Student: The target is a tetratricopeptide (TPR) repeat protein from Pseudoteredinibacter.

Its sequence is: MSLDSNIAHQIEELCDRGYQLYDEQSYEAALRVFYQAWLKLPKPQAQYQQAAWVLTAIGDSYYKLSNYSQSIEALNSALHCPGGQLAFIHTRLAQAYYESGDKNSSAEHFQKAEEMDPKQTQKLAPKYRLFIKNNRLKR

The starting nanobody is: QVQLVESGGGLVQVGGSLRLSCVVSGSFGGNIYMGWYRQAPGKRREMVADIDRDGGIEYAGSVKGRFTISRDNAKKTSYLQMNNVKPEDTGVYYCRLEQTGDYWGQGTQVTVSS

The two are predicted to dock like this:
């Protein structure tokens, strides 16, 4: 589904501003701006590829705020949008599940991310790399 | 549509320096990974450097210590500073953008002459 170019530009500008706030570690303010970008999408929003990258931005911001339940919700929604089956999204989901204590879901998503793109797991923090290694040995 | 435009390629003498730039434009909300890849004649495309939004950087072993990747998020630009270039650095350099899509530039030629 293609998006009107004027709306696409507005979403781009909002996401640029949201990521400037994100880079300043102002994650709550970034979230507000990313939700403004979400509201620019015509309903139903999930039919657009842009929905996937707005939902990913929302999920990343919630992750940085340690709100792992909302991060997981946004990232799972992104997976179901056009173009949303990306190794990167599985990596972020795995990290959020790990931090929320759902180690089984975490391992499942890390495995999927690695199968799709091995580089996804190579520069992760040591705790995740050790977790992935230990779960491969148990299988 | 997302567009990636590389610049800064050209002819450089062994031991010299070049700075490559990649500017991203189009309907795109964020860029999680910005990378540089290269392809020498008759070889497969290989990763050179990759930088994520949180500052995580990875280099190919062959360029570590000589090349530096950076990004300017406000300008949607990644940079590859190539120092002390060697003949094996010759090739077409592609910028790559990864987030909810996988996008490539058209490439810029770097030729290292002795």
């Amino acid at each position: 589904m293609s998006l009107d170019s004027n709306i696409a530009h507005q979403i781009e500008e909002l996401c640029d501003r949201g990521y400037q706030l994100y880079d300043e570690q102002s994650y709550e303010a970034a979230l507000r701006v990313f939700y403004q970008a979400w509201l620019k999408l015509p309903k139903p929003q999930a039919q657009y590829q842009q929905a996937a990258w707005v939902l990913t931005a929302i999920g990343d911001s919630y992750y940085k705020l340690s709100n792992y339940s909302q991060s997981i919700e946004a990232l799972n929604s992104a997976l179901h949008c056009p173009g949303g089956q990306l190794a990167f999204i599985h990596t972020r989901l795995a990290q959020a599940y790990y931090e929320s204590g759902d180690k089984n879901s975490s391992a499942e998503h890390f495995q999927k991310a690695e199968e799709m793109d091995p580089k996804q797991t190579q520069k992760l923090a040591p705790k995740y790399r050790l977790f992935i290694k230990n779960n491969r040995l148990k299988r | 549509q997302v567009q990636l435009v590389e610049s800064g390629g050209g002819l450089v003498q062994v031991g010299g320096s070049l700075r490559l730039s990649c500017v991203v434009s189009g309907s795109f909300g964020g860029n999680i990974y910005m990378g540089w890849y290269r392809q020498a004649p008759g070889k497969r495309r290989e990763m050179v450097a990759d930088i994520d939004r949180d500052g995580g950087i990875e280099y190919a072993g062959s360029v570590k210590g000589r090349f530096t990747i950076s990004r300017d998020n406000a300008k949607k630009t990644s940079y590859l500073q190539m120092n002390n270039v060697k003949p094996e650095d010759t090739g077409v350099y592609y910028c790559r953008l990864e987030q909810t899509g996988d996008y490539w530039g058209q490439g810029t030629q770097v030729t290292v002459s002795s």

Tutor: All structures and outcomes here are predicted rather than measured, so real binding may differ.

Student: Numbering each chain sequentially, what happens with the binder mutations serine 27 to proline and glycine 30 to glutamate?

Tutor: The variant comes out far behind in the prediction, so the starting design remains the baseline. In CDR1, Ser27 grazes target Glu12, and Gly30 grazes target Tyr19 and Trp53. With both mutations, the binder cannot be placed reliably. Proline may constrain the loop, or glutamate may crowd it, but their effects cannot be separated.

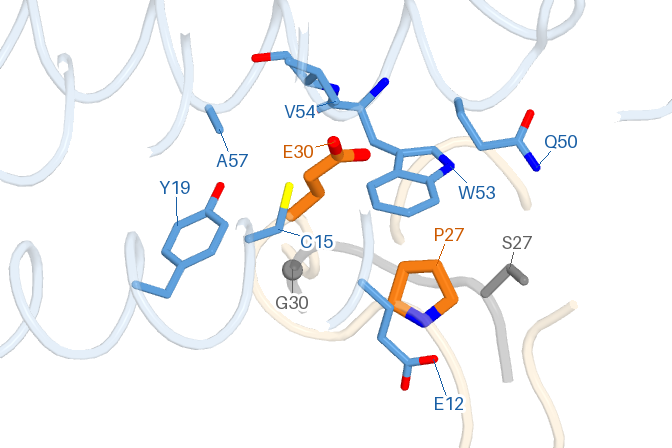
Serine 27 to proline and glycine 30 to glutamate are laid onto the earlier pose near target Glu12, Tyr19 and Trp53, with old side chains gray, new ones orange and target residues blue. Here and below, any dashes link polar atoms that lie close in one sampled model; the text counts only contacts that most of the models share.

Student: What about glutamate 98 to tyrosine, in CDR3?

Tutor: That falls behind the baseline. Glu98 forms a salt bridge with target Lys119, although it also lies near the like-charged target Asp117. Tyrosine leaves the pose uncertain, which suggests the attraction is worth more than the repulsion costs.

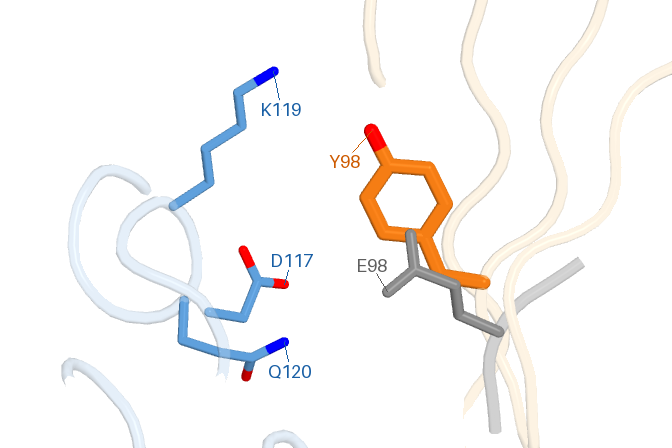
Glutamate 98 to tyrosine is shown beside target Asp117, Lys119 and Gln120.

Student: And threonine 100 to phenylalanine, in the same loop?

Tutor: It comes out ahead in the prediction and becomes the baseline. Thr100 rests against target Ala52, Trp53 and Leu86. Phe100 keeps those partners and also reaches target Thr56 and Phe88, though binder Ile32 loses its contact with Phe88. The larger ring probably fills this mostly hydrophobic patch better.

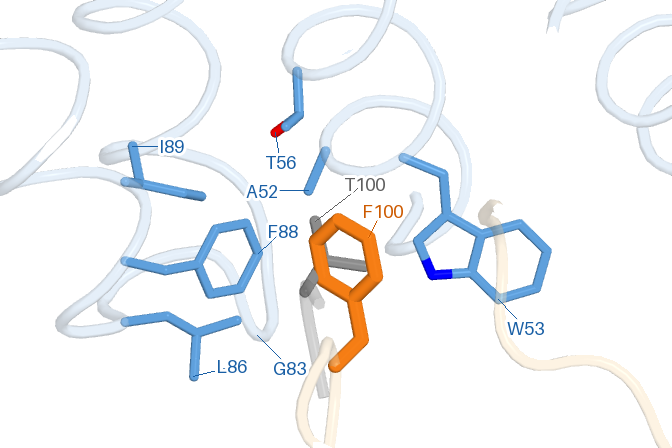
Threonine 100 to phenylalanine appears among target Ala52, Trp53, Thr56, Leu86 and Phe88.

Student: Next door, how does glutamine 99 to valine fare?

Tutor: The prediction is about level, so glutamine stays. Gln99 only brushes target Leu86 and Phe88, whereas valine sits against both, and binder Ile32 and Tyr33 also gain contact with Phe88. The added packing brings no clear advantage.

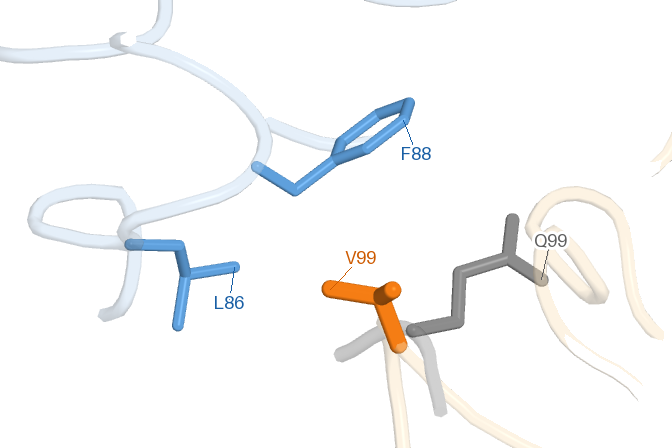
Glutamine 99 to valine is shown with target Leu86 and Phe88.

Student: What does phenylalanine 100 to methionine do?

Tutor: It puts the variant behind. Methionine still meets target Ala52, Trp53 and Phe88 and adds a backbone hydrogen bond to target Gln49, but loses Thr56 and Leu86. A flexible chain seems to fill the patch less well than a flat ring.

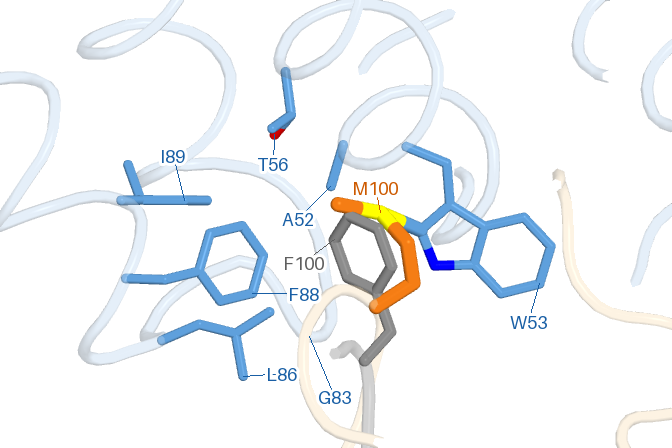
Phenylalanine 100 to methionine appears among target Ala52, Trp53, Thr56, Leu86 and Phe88.

Student: And phenylalanine 100 to histidine?

Tutor: This also comes out behind, so Phe100 stays. Histidine holds only target Trp53 and Leu86, while binder Arg53 gains contact with target Tyr22. A ring alone appears insufficient, perhaps because this one is smaller and more polar.

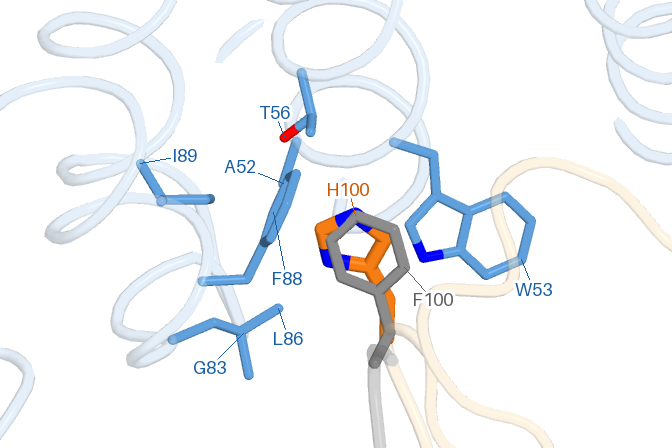
Phenylalanine 100 to histidine is shown near target Trp53, Leu86 and Phe88.

Student: In CDR2, what comes of aspartate 54 to proline?

Tutor: The variant lands far behind. Asp54 forms salt bridges with target Lys64 and Arg92, while proline has no consistent partner. A new backbone hydrogen bond from binder Gly29 to target Asp16 does not compensate. Losing the charge is a likely cause, though proline may also distort the loop.

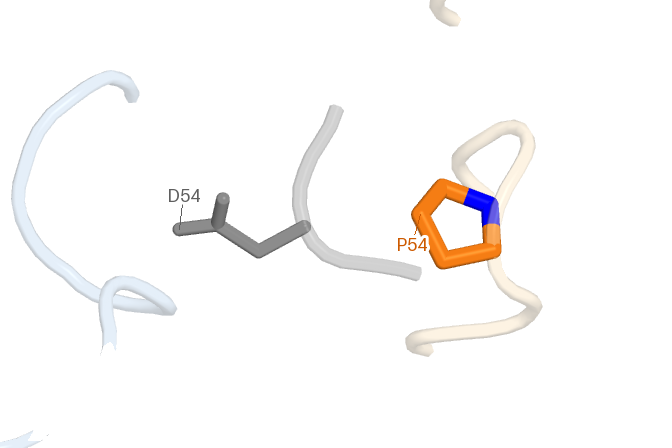
Aspartate 54 to proline is shown with the old binder laid onto the new pose and no target residue near enough to draw.

Student: Suppose glutamate 58 to phenylalanine comes with glutamine 99 to arginine?

Tutor: Together they come out behind in the prediction. In CDR2, either side chain at 58 lies against target Lys123. Position 99 trades light contact with target Leu86 and Phe88 for light contact with Tyr19 and Trp53. Removing an acid near lysine or adding a charge near aromatic rings could be costly, but neither mutation can be singled out.

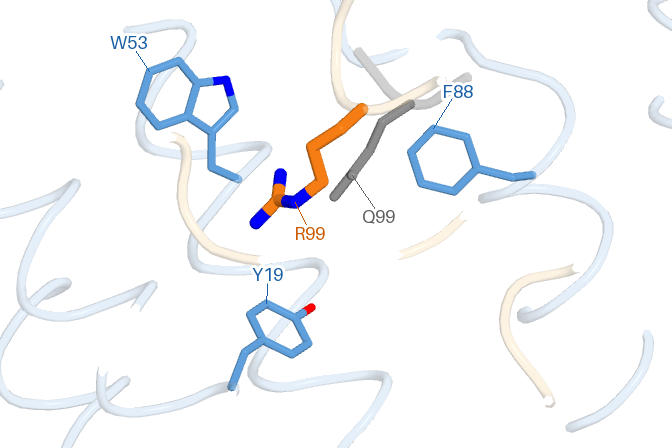
Glutamine 99 to arginine appears with target Tyr19, Trp53 and Phe88.

Student: How about isoleucine 57 to leucine, in CDR2?

Tutor: That comes out far ahead and is the new baseline. Ile57 has no lasting target contact, and leucine merely grazes target Lys123. Elsewhere, binder Phe28 gains packing against target Asp16 and Tyr19, and binder Gly29 makes a backbone hydrogen bond to Asp16, while binder Asp54 loses its bridge to target Lys64. The local contacts don't explain so large a gain; the binder may settle differently overall.

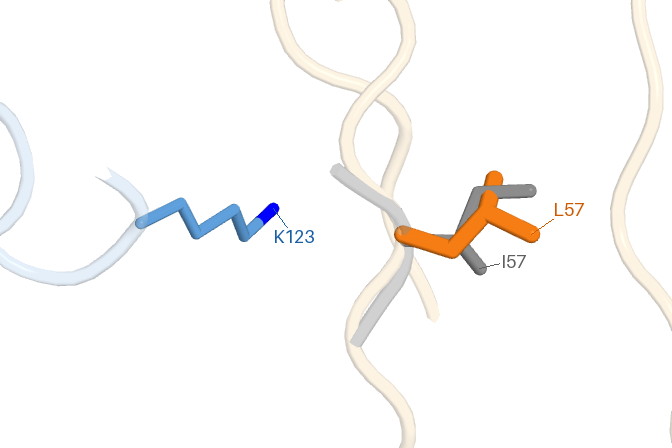
Isoleucine 57 to leucine is shown near target Lys123, with the old binder laid onto the new pose.

Student: What follows from tyrosine 33 to phenylalanine, in CDR1?

Tutor: It drops behind the baseline. Tyr33 leans on target Lys119, but without the hydroxyl the ring has no stable contact, and the pose shifts. Binder Phe28 leaves target Cys15, Asp16 and Tyr19. Binder Arg53 gains a salt bridge to target Asp60 but approaches the like-charged Arg92, and binder Asp54 hydrogen bonds to target Tyr22. The hydroxyl may help maintain the binder's orientation.

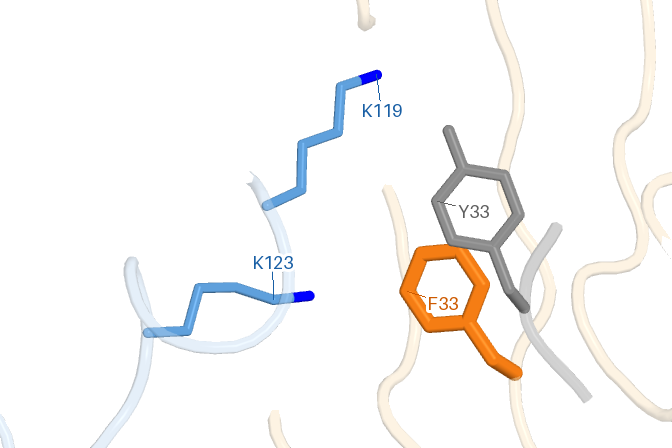
Tyrosine 33 to phenylalanine appears beside target Lys119 and Lys123.

Student: And asparagine 31 to phenylalanine, together with leucine 57 to isoleucine?

Tutor: The pair comes out ahead, and both enter the baseline, restoring the original Ile57. In CDR1, Asn31 lies against target Tyr19 and Phe88, yet Phe31 has no regular partner. Position 57 grazes target Lys123 either way. Binder Ile32 now meets Phe88, and binder Arg53 meets Tyr19 and bridges to target Asp60. Meanwhile, binder Gly56 loses a backbone hydrogen bond to Lys123, Glu58 stops packing against that lysine, and Phe100 leaves Phe88. Any benefit from Phe31 is probably indirect, through the placement of nearby residues.

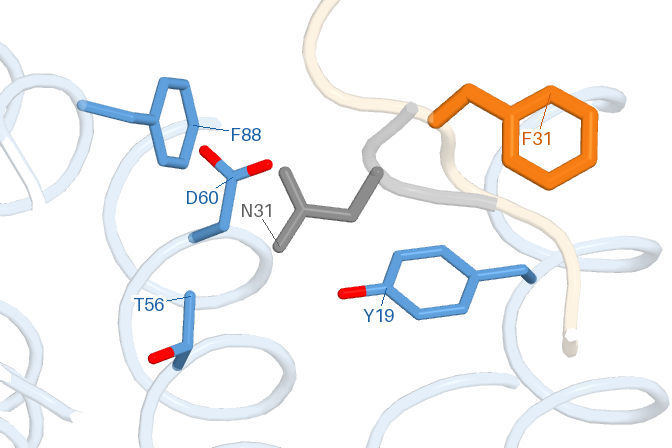
Asparagine 31 to phenylalanine is shown with target Tyr19, Thr56, Asp60 and Phe88.

Student: Where does aspartate 54 to tyrosine end up?

Tutor: Far behind in the prediction. In this baseline Asp54 pairs with both target Lys64 and Arg92, and with tyrosine no dependable pose emerges. As with proline, the result suggests that these basic residues favor a small acidic partner.

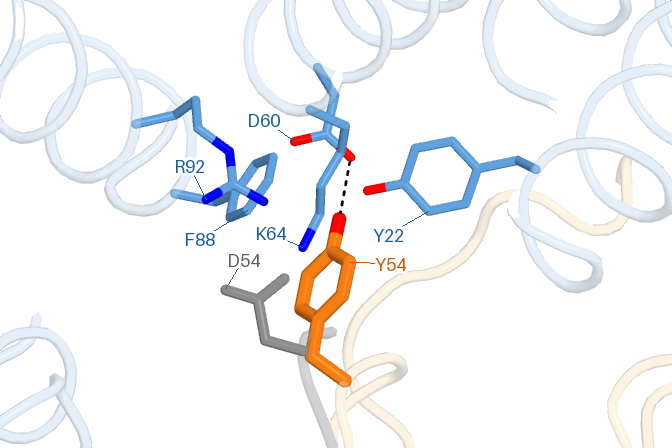
Aspartate 54 to tyrosine appears near target Tyr22, Asp60, Lys64 and Arg92.

Student: What about phenylalanine 28 to leucine, in CDR1?

Tutor: This variant comes out far behind. Phe28 spreads across target Cys15, Asp16, Tyr19 and Trp53, whereas leucine only skims Glu12 and Trp53. Binder Glu58 also loses a salt bridge to target Lys123. Binder Phe100 regains target Phe88, and binder Arg96 moves away from the like-charged target Lys119, without making up the difference. Leucine is hydrophobic too, but probably lacks the breadth to cover this surface.

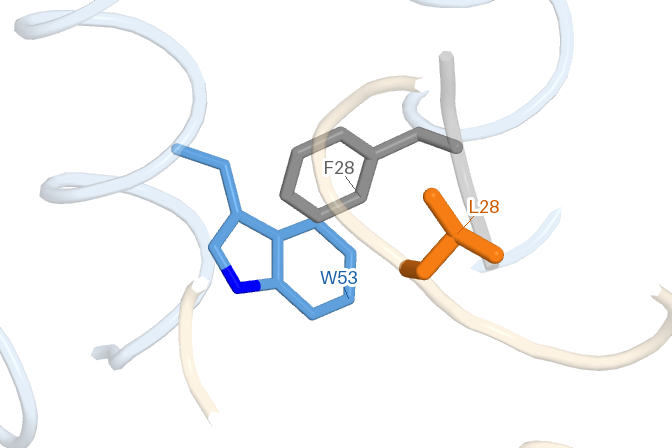
Phenylalanine 28 to leucine is shown by target Trp53, with the old binder laid onto the new pose.

Student: How does glycine 56 to tyrosine do, in CDR2?

Tutor: The prediction places it behind. Glycine hardly reaches target Lys123. Tyrosine lies against it, but the salt bridge from binder Glu58 to that lysine disappears. The ring may displace a more useful interaction, or the loop may need glycine's flexibility.

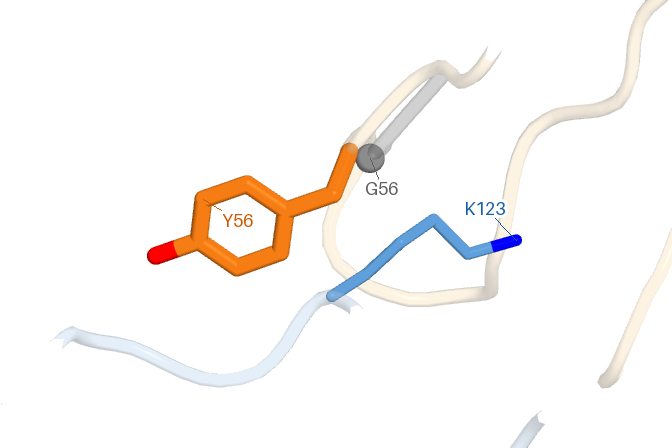
Glycine 56 to tyrosine appears next to target Lys123.

Student: What happens with isoleucine 32 to leucine plus tyrosine 33 to arginine?

Tutor: These CDR1 mutations fall far behind. Leucine keeps isoleucine's contact with target Phe88, while position 33 swaps packing against target Lys119 for a salt bridge to Asp117. Binder Asp50 and Lys76 gain bridges to target Lys119 and Glu12, respectively. However, binder Arg53 loses target Asp60 and Phe88, and binder Phe28 loses target Asp16. Those losses seem to outweigh the new charge pairs, though either mutation could be responsible.

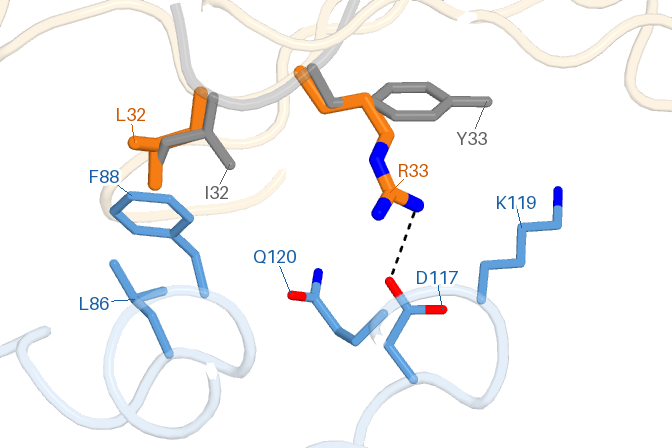
Isoleucine 32 to leucine and tyrosine 33 to arginine are shown with target Phe88, Asp117 and Lys119.

Student: And aspartate 54 to serine with phenylalanine 100 to tyrosine?

Tutor: That combination comes out far behind. Serine loses the salt bridges to target Lys64 and Arg92. Tyrosine keeps target Trp53 and Leu86 but gives up Ala52 and Thr56, and the contacts elsewhere change much as in the preceding variant. Both the missing charge and a hydroxyl in the hydrophobic patch could contribute.

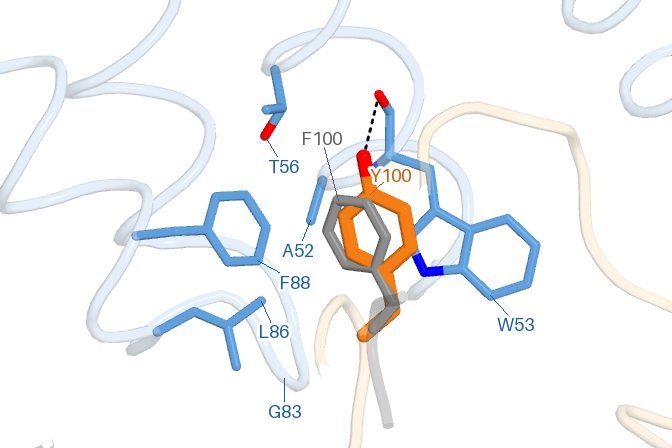
Phenylalanine 100 to tyrosine appears among target Ala52, Trp53, Thr56 and Leu86.

Student: Which design leads overall?

Tutor: The one carrying asparagine 31 to phenylalanine and threonine 100 to phenylalanine. It comes out far ahead of the start, with a confidently predicted interface.

Its sequence is: QVQLVESGGGLVQVGGSLRLSCVVSGSFGGFIYMGWYRQAPGKRREMVADIDRDGGIEYAGSVKGRFTISRDNAKKTSYLQMNNVKPEDTGVYYCRLEQFGDYWGQGTQVTVSS

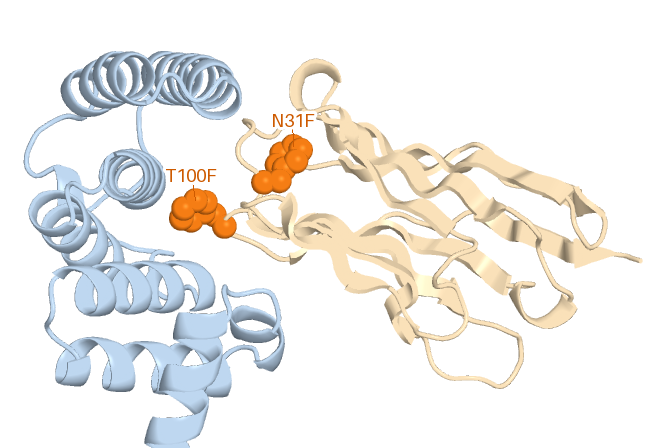
The final complex shows the target in pale blue and the binder in pale orange, with the changed side chains, Phe31 and Phe100, as orange spheres.

Student: So what does this target want from a binder?

Tutor: The predictions favor phenylalanine at two binder positions: 28, across target Cys15, Asp16, Tyr19 and Trp53, and 100, against target Ala52, Trp53, Thr56 and Leu86. Binder Ile32 adds hydrophobic contact with target Phe88, and binder Tyr33, hydroxyl included, is preferred beside target Lys119.

They also favor matched charges, particularly binder Asp54 facing target Lys64 and Arg92, and binder Glu98 facing target Lys119. In the modelled complex, binder Asp50 and Glu58 pair with target Lys123, binder Arg53 with target Asp60, and framework Lys76 with target Asp16, though no variant isolates those binder residues. Positions 31 and 57 appear to matter indirectly.

The predictions disfavor removing the acids at 54 or 98, replacing the rings at 28 or 100 with aliphatic side chains, making 100 more polar, and putting a bulky ring at 56. Extra contacts are no advantage in themselves when they disturb the ones that carry the interface.